# Swapping side chains on a minibinder against a Bacteroidota aminotransferase

A tyrosine on a surface loop is the landmark of this site, on a target annotated as an amino acid aminotransferase from Bacteroidota. The starting design, a helical minibinder of 94 residues, gathered side chains from its second and third helices around that ring. Beyond it, the third helix crossed a set of strands rich in charged residues, and the fourth reached a target helix.

Every structure and outcome described here was computed, and none comes from a binding experiment.

Target sequence: MKKLFILLCMTVSSFVASAQSANTFGKEINDKKAIEASALPAKMGDKTEMEAKVSGTVESVCQVKGCWMKVKLDNGETMRVMFKDYGFFVPKDIAGKTVVFEGEAQKKMVPVEHLQHYAKDAGQSKEEIAKITEPKQELTFIADGVLVK

Starting design: DILRELLEELLRVVEEAEGTWSPEALEEAIMSVMRRMMRRLKRSPGYKPEDERKLNRIFWDIMDMLERMRPSSNRERSFRRLRRELRERIREAA

Computed backbone of the complex, before any changes:
């Protein structure tokens, strides 16, 4: 009886360790049916918000506590991914890894005036600032859960 | 309402941090405020999902400005812009 009980405890401990994935954060999700991050703008169309499961490559992570990450889009653009209720974090060392995340995508139009102010603050020349003539769509995402591959 | 209170709290944090805090310390303080206010928002009478989205958009803009503050050459200008942005949003919420 004691030997059998010890064996059951060891198998339970192994099962618990196998069930606790160190690569899943927030709500548990899998990688099934994720769309590519680069396809997200087209999938959204005219919507300003949309629920999605997305796969992409991490460009950078918040170095304070992992409170946000940036995911690569097309043409050197990125999307900031924030976490539901600001209540969970990702590892700070996942830049370059593939992630899957699920939640709500949002987009907004940044007006020319704001883009020019940002460029001026970055030290761009008058000539460079003058080339900024069109507003820019920016994407963000609020993830309920993240899976790091 | 709670969105106005959030904006006023964020403004106080930015004003306290200006000239003395690292960008990292400011980011941590802002995150703490955001978590607290999100909890209050979801418990408030009259809570609507749009209010959560507005709060998330405010956070988005603030984090974007904080990233630009990390180069030391732009810090004072970035603090002024962050204060101006928060004051403007407070006036719009009135």
């Amino acid at each position: 009886m004691k030997k059998l009980f010890i064996l059951l405890c060891m198998t339970v401990s192994s099962f618990v360790a196998s069930a606790q994935s160190a690569n899943t954060f927030g709500k548990e999700i899998n990688d099934k049916k994720a769309i590519e991050a680069s396809a997200l703008p087209a999938k959204m169309g005219d919507k300003t918000e949309m629920e999605a499961k997305v796969s992409g490559t991490v460009e950078s992570v918040c170095q304070v506590k992992g409170c946000w990450m940036k995911v690569k889009l097309d043409n050197g653009e990125t999307m900031r991914v924030m976490f539901k209720d600001y209540g969970f974090f990702v590892p700070k060392d996942i830049a370059g890894k593939t992630v899957v995340f699920e939640g709500e995508a949002q987009k907004k139009m940044v007006p020319v005036e704001h883009l020019q102010h940002y460029a001026k603050d970055a030290g761009q020349s008058k000539e460079e600032i003058a080339k900024i003539t069109e507003p820019k769509q920016e994407l963000t995402f609020i993830a309920d859960g993240v899976l790091v591959k | 309402d709670i969105l106005r209170e959030l904006l006023e709290e964020l403004l106080r944090v930015v004003e306290e941090a200006e000239g003395t805090w690292s960008p990292e310390a400011l980011e941590e303080a802002i995150m703490s405020v955001m978590r607290r206010m999100m909890r209050r928002l979801k418990r408030s009478p009259g809570y609507k999902p749009e209010d959560e989205r507005k709060l998330n958009r405010i956070f988005w803009d603030i984090m974007d400005m904080l990233e630009r503050m990390r180069p030391s050459s732009n810090r004072e200008r970035s603090f002024r812009r962050l204060r101006r942005e928060l004051r403007e949003r407070i006036r719009e919420a009135a």

The landmark is the target's Tyr86. All swaps were made in the binder, and each trial was built on and compared with the current lead, initially the starting design.

## Trial 1: E24D

E24D left predicted binding unchanged. Glu24, in the binder's second helix, rested against the target's Val64, and the shorter aspartate did the same. With no charged partner to reach, length apparently mattered little.

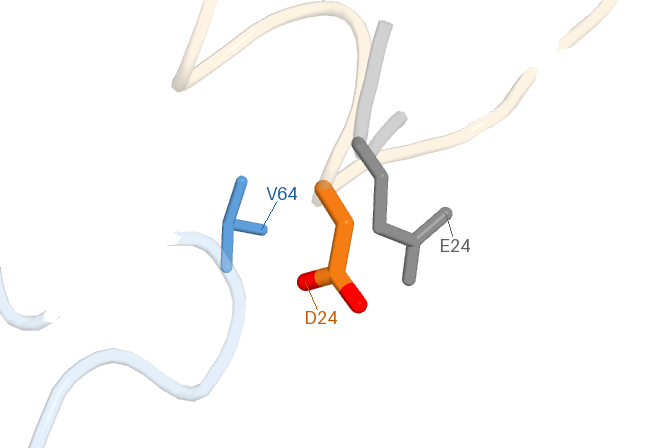
E24D beside the target's Val64, with the old side chain in gray, the new one in orange and target residues in blue. Dashes in these pictures mark polar contacts in a single prediction; some don't hold up in repeat predictions, and the text doesn't count them.

## Trial 2: L55A/N56M

L55A/N56M was predicted to bind far more weakly, and no reliable pose emerged. In the binder's third helix, Leu55 had only grazed the target's Tyr86, whereas Asn56 had hydrogen-bonded to it and packed against the target's Ile142. Losing that polar amide is a plausible cause, although trimming the leucine could also have loosened the binder's own packing.

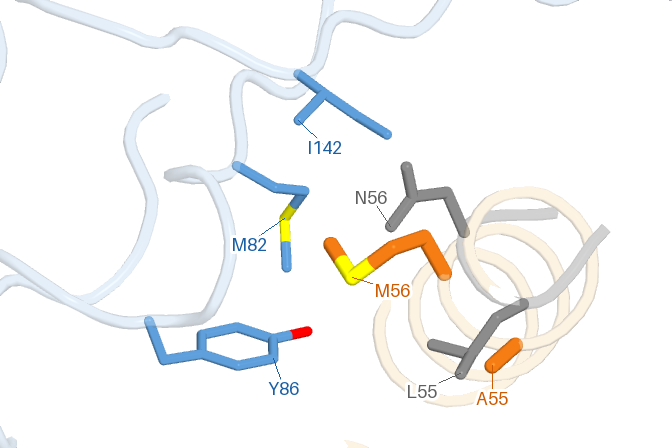
N56M and L55A with the target's Met82, Tyr86 and Ile142.

## Trial 3: R57N/E67D

With R57N/E67D, predicted affinity stayed about level. Position 57, on the third helix, barely reached the target as either residue. Farther along, Asp67 preserved the salt bridges that Glu67 had made to the target's Lys70 and Arg80, and also leaned on the target's Trp68. The pair was not kept.

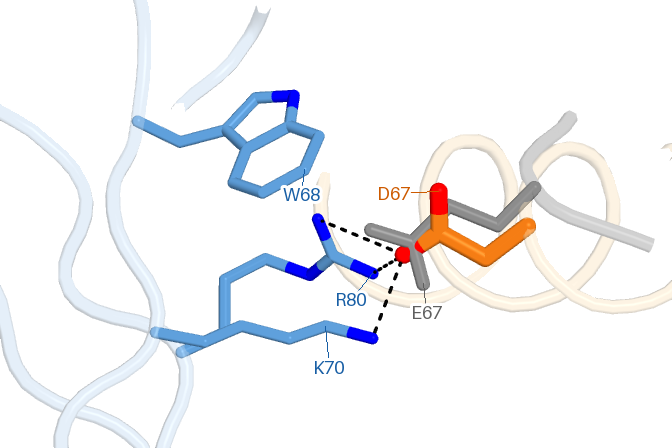
E67D with the target's Trp68, Lys70 and Arg80.

## Trial 4: W60S

W60S was predicted to bind more tightly and became the current lead. Trp60, midway along the third helix, had lain across the target's Lys108, Glu138, Leu139 and Thr140. Serine instead hydrogen-bonded to Lys108 and touched the target's Met82, while the binder's Met63 gained contact with the target's Trp68. I infer that a small hydroxyl suited this largely polar patch better than a bulky indole, and let the helix settle.

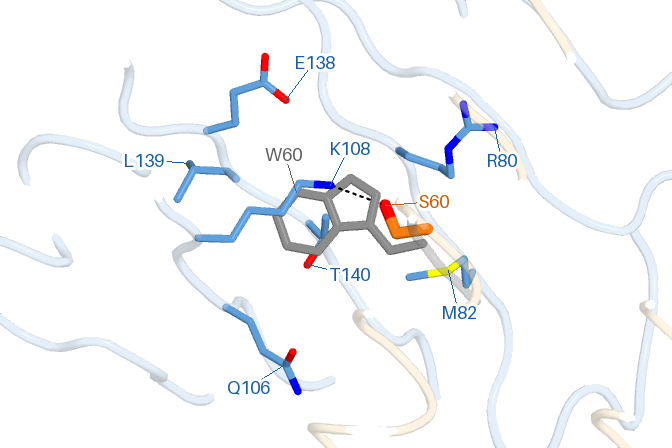
W60S among target residues including Met82, Lys108, Glu138 and Thr140.

## Trial 5: E67M

Predicted binding was sharply reduced by E67M. Methionine still packed against the target's Trp68 and Arg80, but could not replace the glutamate's salt bridges to Lys70 and Arg80. The pose shifted, and new polar contacts elsewhere did not compensate. Since aspartate had been tolerated here, negative charge seemed to be what this basic patch required.

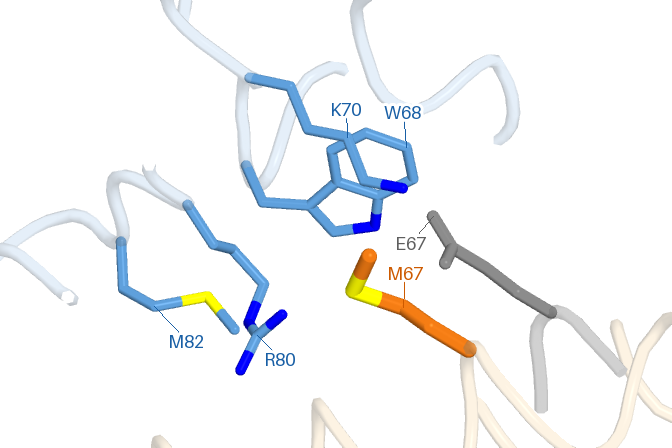
E67M with the target's Trp68, Lys70, Arg80 and Met82.

## Trial 6: F59Q/R81N

F59Q/R81N gave a much lower predicted affinity. Phe59, on the third helix, had packed against the target's Met82 and Tyr86; glutamine kept those neighbors and added a hydrogen bond to the tyrosine. On the fourth helix, Asn81 traded the arginine's packing on the target's His117 for a hydrogen bond to Asp121. The new bonds may have been poor payment for lost nonpolar surface, but the cost could not be assigned to either swap.

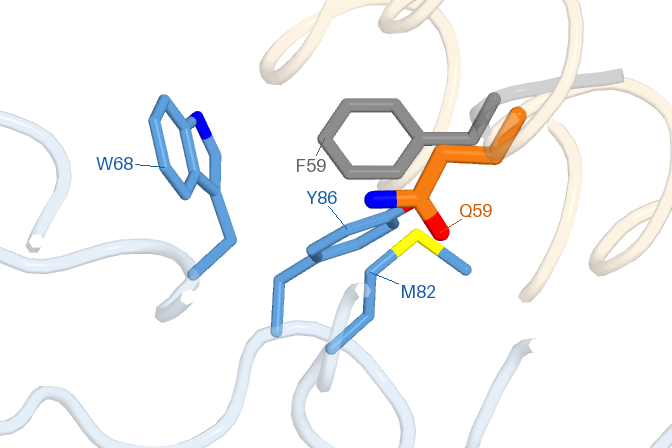
F59Q with the target's Trp68, Met82 and Tyr86.

## Trial 7: M31G/M38Y/N56I

M31G/M38Y/N56I greatly reduced predicted binding and left no trustworthy pose. On the second helix, Met31 had touched the target's Cys67, and Met38 its Asp85 and Tyr86. Glycine tends to destabilize helices, tyrosine might have crowded the loop, and isoleucine could not reproduce the hydrogen bond from the binder's Asn56 to Tyr86. Any of these could have contributed.

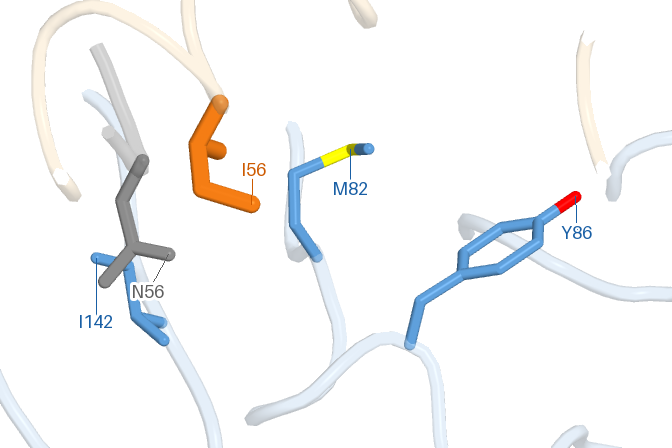
N56I with the target's Met82, Tyr86 and Ile142.

## Trial 8: E52D

The E52D variant was predicted to bind much more weakly. Glu52, early in the third helix, had formed a salt bridge with the target's Lys84 despite lying near the like-charged Asp85. Aspartate made no lasting contact with the target. The charge was the same, so the missing methylene probably left the carboxylate short of its partner.

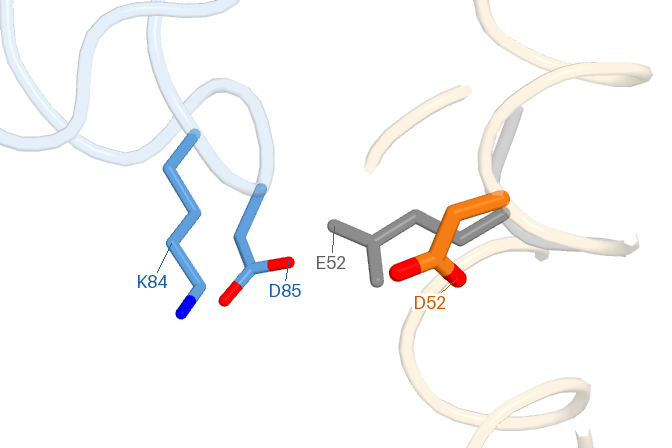
E52D with the target's Lys84 and Asp85.

## Trial 9: R68S/R81F

R68S/R81F improved predicted binding, and both swaps entered the current lead. Each faced the target's helix. Ser68, late in the binder's third helix, retained the arginine's contact with the target's Tyr118 and added a hydrogen bond to Asp121. Phe81 extended the old contact with the target's His117 to include His114. An aromatic ring is a reasonable partner for histidines, though the gain belonged to the two swaps together.

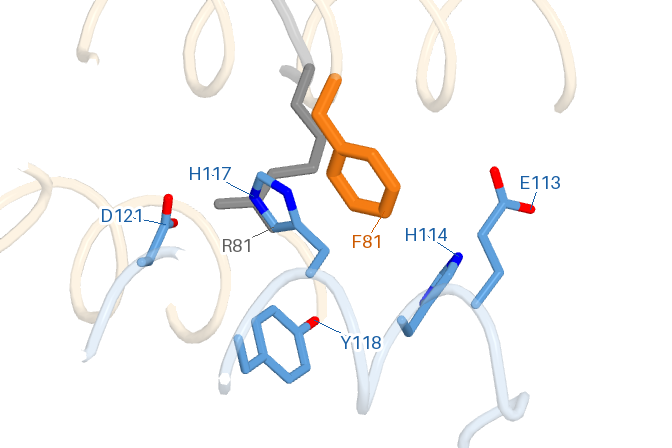
R81F with the target's Glu113, His114, His117, Tyr118 and Asp121.

## Trial 10: M34A

M34A made no appreciable difference to predicted affinity and was not adopted. Alanine at this second-helix position still touched the target's Tyr86, and the binder's Met31 picked up contacts with Tyr86 and Met82. The long side chain seemed dispensable, perhaps because its neighbor could cover for it.

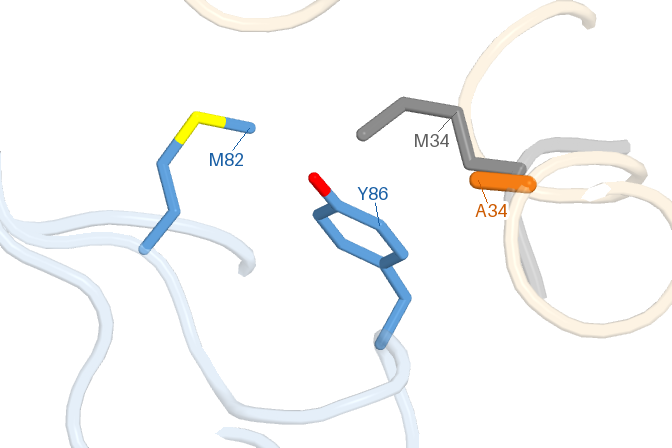
M34A with the target's Met82 and Tyr86.

## Trial 11: M34F/E52Y/S78A

Predicted affinity was lower for M34F/E52Y/S78A. The binder's Phe34 stayed against the target's Tyr86. Tyr52 gave up the salt bridge to the target's Lys84 for a backbone hydrogen bond to Asp85 and packing on Ile142. On the fourth helix, Ala78 lost the serine's hydrogen bond to the target's Asp121. Forfeiting these polar contacts may explain the decline, though no swap was isolated.

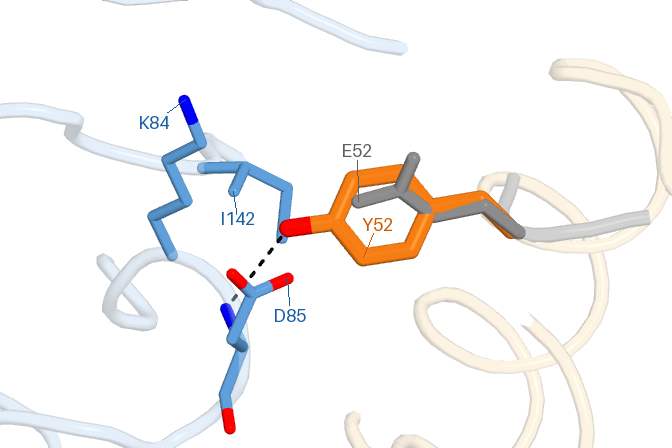
E52Y with the target's Lys84, Asp85 and Ile142.

## Trial 12: E67D

On its own, E67D left predicted binding essentially as it was, and the current lead kept its glutamate. Aspartate again bridged to the target's Lys70 and Arg80. The same shortening that had been costly at binder position 52 was tolerated here, presumably because these flexible partners remained within reach.

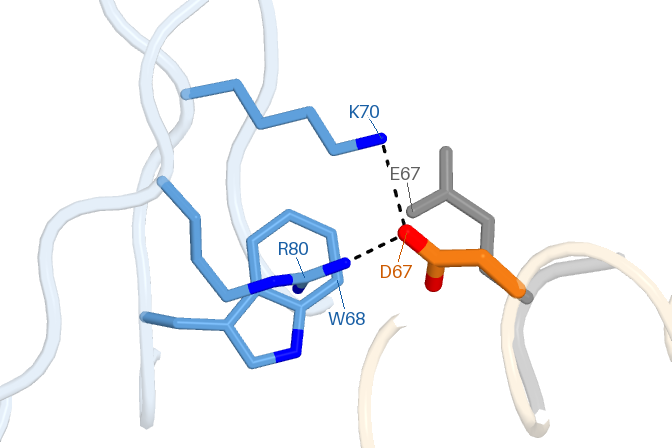
E67D beside the target's Trp68, Lys70 and Arg80.

## Trial 13: S68W

S68W was predicted to bind far more weakly. The binder's new tryptophan kept contact with the target's Tyr118, reached Leu115 and Lys136, and hydrogen-bonded to Glu138, but it abandoned the serine's bond to Asp121. Contacts also changed along the distant second helix. The rigid ring may have disturbed the binder's seating in a way that neither serine nor flexible arginine had.

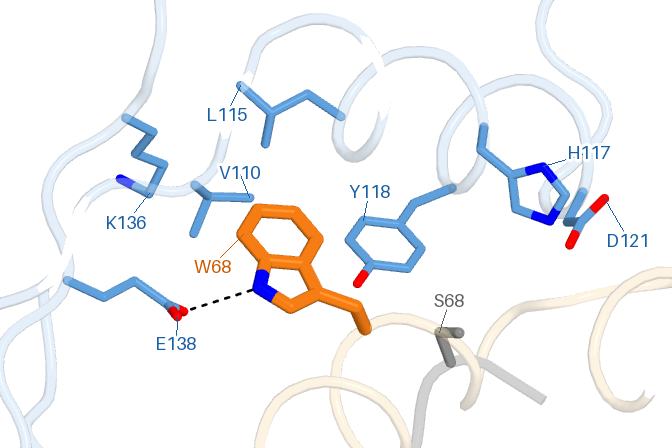
S68W among target residues including Leu115, Tyr118, Asp121, Lys136 and Glu138.

## Trial 14: E28Q/M34W/E85W

Predicted binding fell steeply with E28Q/M34W/E85W. The swapped residues largely kept their partners: on the second helix, Gln28 met the target's Val64 and Trp34 its Tyr86, while Trp85 on the fourth still hydrogen-bonded to the target's His114. The binder's Met38 lost contact with Tyr86, which might reflect crowding, but the contacts did not readily explain so large a drop.

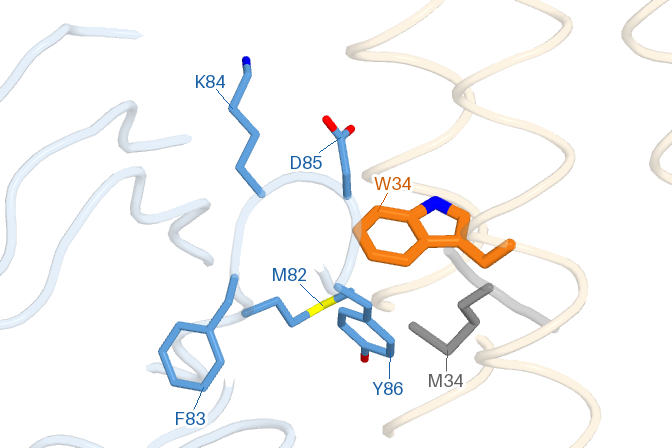
M34W with target residues including Met82, Asp85 and Tyr86.

## Trial 15: K42E/E67M

K42E/E67M lowered predicted affinity. Lys42, late in the second helix, had formed a salt bridge with the target's Asp85, and glutamate put a like charge there instead. Met67 again surrendered the bridges to the target's Lys70 and Arg80. Because E67M had been damaging alone, this trial said little about the separate cost of K42E.

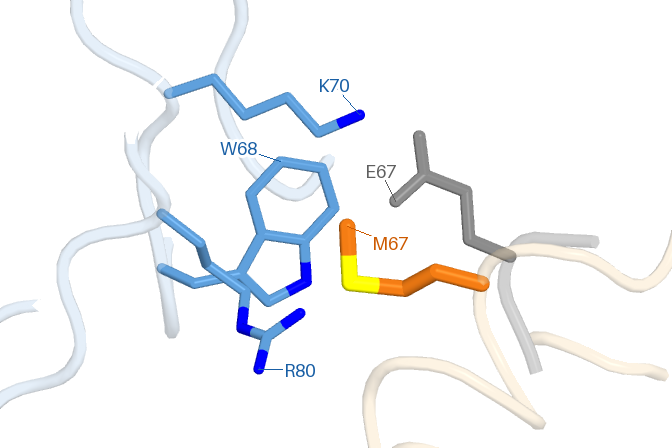
E67M beside the target's Trp68, Lys70 and Arg80.

## Trial 16: M31H/L55F/P71A

M31H/L55F/P71A was predicted to bind more tightly and became the current lead. Met31 had touched the target's Cys62, Val64 and Cys67; histidine kept Cys67 and met the rings of Tyr86 and Phe89. The binder's Phe55 only brushed Tyr86, and Ala71, like the proline before it, scarcely reached the target's Asp121. Aromatic packing by His31 is an attractive explanation, but the other swaps could have helped by filling the binder's interior or steadying the end of its third helix.

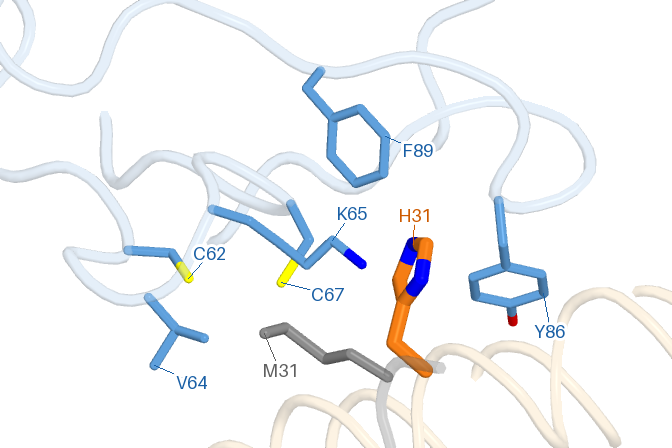
M31H with target residues including Cys62, Val64, Cys67, Tyr86 and Phe89.

## Trial 17: S73R

Predicted binding was unchanged by S73R, and the swap was left behind. This position, in the loop between the binder's third and fourth helices, hardly reached the target's Asp121 with either side chain. The added positive charge formed no salt bridge.

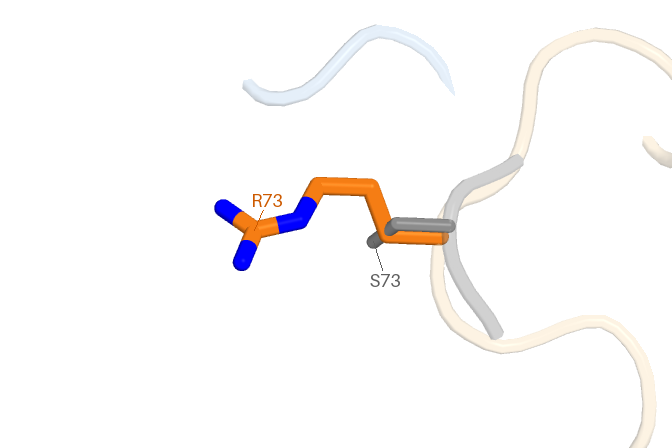
S73R, with no target residue near enough to be drawn.

## Trial 18: E24I

E24I produced about the same predicted affinity as the current lead. Isoleucine packed against the target's Val64, as glutamate and aspartate had. A hydrophobic partner for valine brought no evident benefit, suggesting a peripheral contact indifferent to these changes.

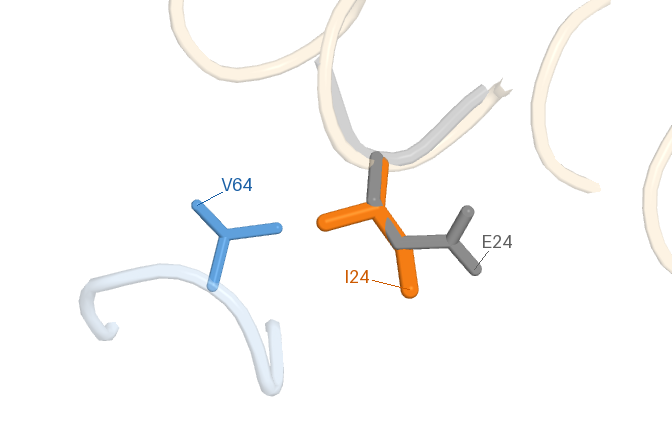
E24I beside the target's Val64.

## The final design

The best design overall came from trial 16 and carried M31H/L55F/W60S/R68S/P71A/R81F. It was predicted to bind far more tightly than the starting design, with a confidently modelled interface.

Final sequence: DILRELLEELLRVVEEAEGTWSPEALEEAIHSVMRRMMRRLKRSPGYKPEDERKFNRIFSDIMDMLESMRASSNRERSFRFLRRELRERIREAA

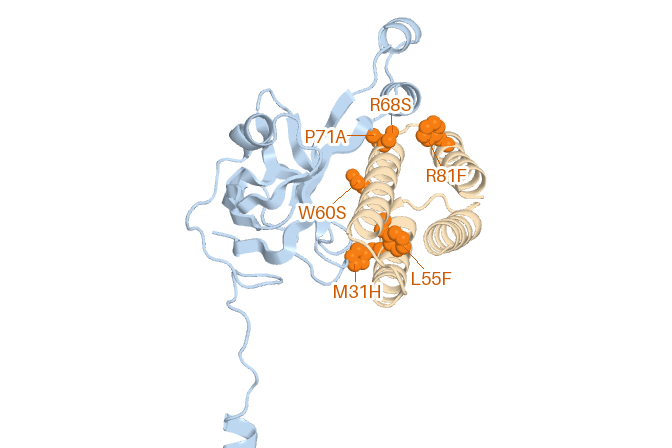
The whole final complex, with the target in pale blue, the binder in pale orange and side chains that differ from the start as orange spheres.

## What this target wants from a binder

The predictions favored well-placed acids most clearly. Binder position 52 needed glutamate's reach to the target's Lys84, while position 67 accepted either acid opposite Lys70 and Arg80. Shortening the former or making the latter nonpolar sharply reduced predicted binding.

Around the target's Tyr86, the favored arrangement combined packing from the binder's His31, Met38 and Phe59 with a hydrogen bond from Asn56, and the binder's Lys42 paired with the neighboring Asp85. These preferences are less certain, because those positions changed only in combination. Along the target's helix, the best model placed binder Phe81 against His114 and His117, with binder serines 68, 72 and 78 hydrogen-bonding to Asp121.

Bulk was the other thing to avoid. At binder positions 60 and 68, the predictions preferred serine to tryptophan, even though the larger residue touched more of the target. Position 34 tolerated alanine, and aromatic residues there appeared only in designs with lower predicted affinity. Positions 24 and 73 were indifferent to the swaps tried.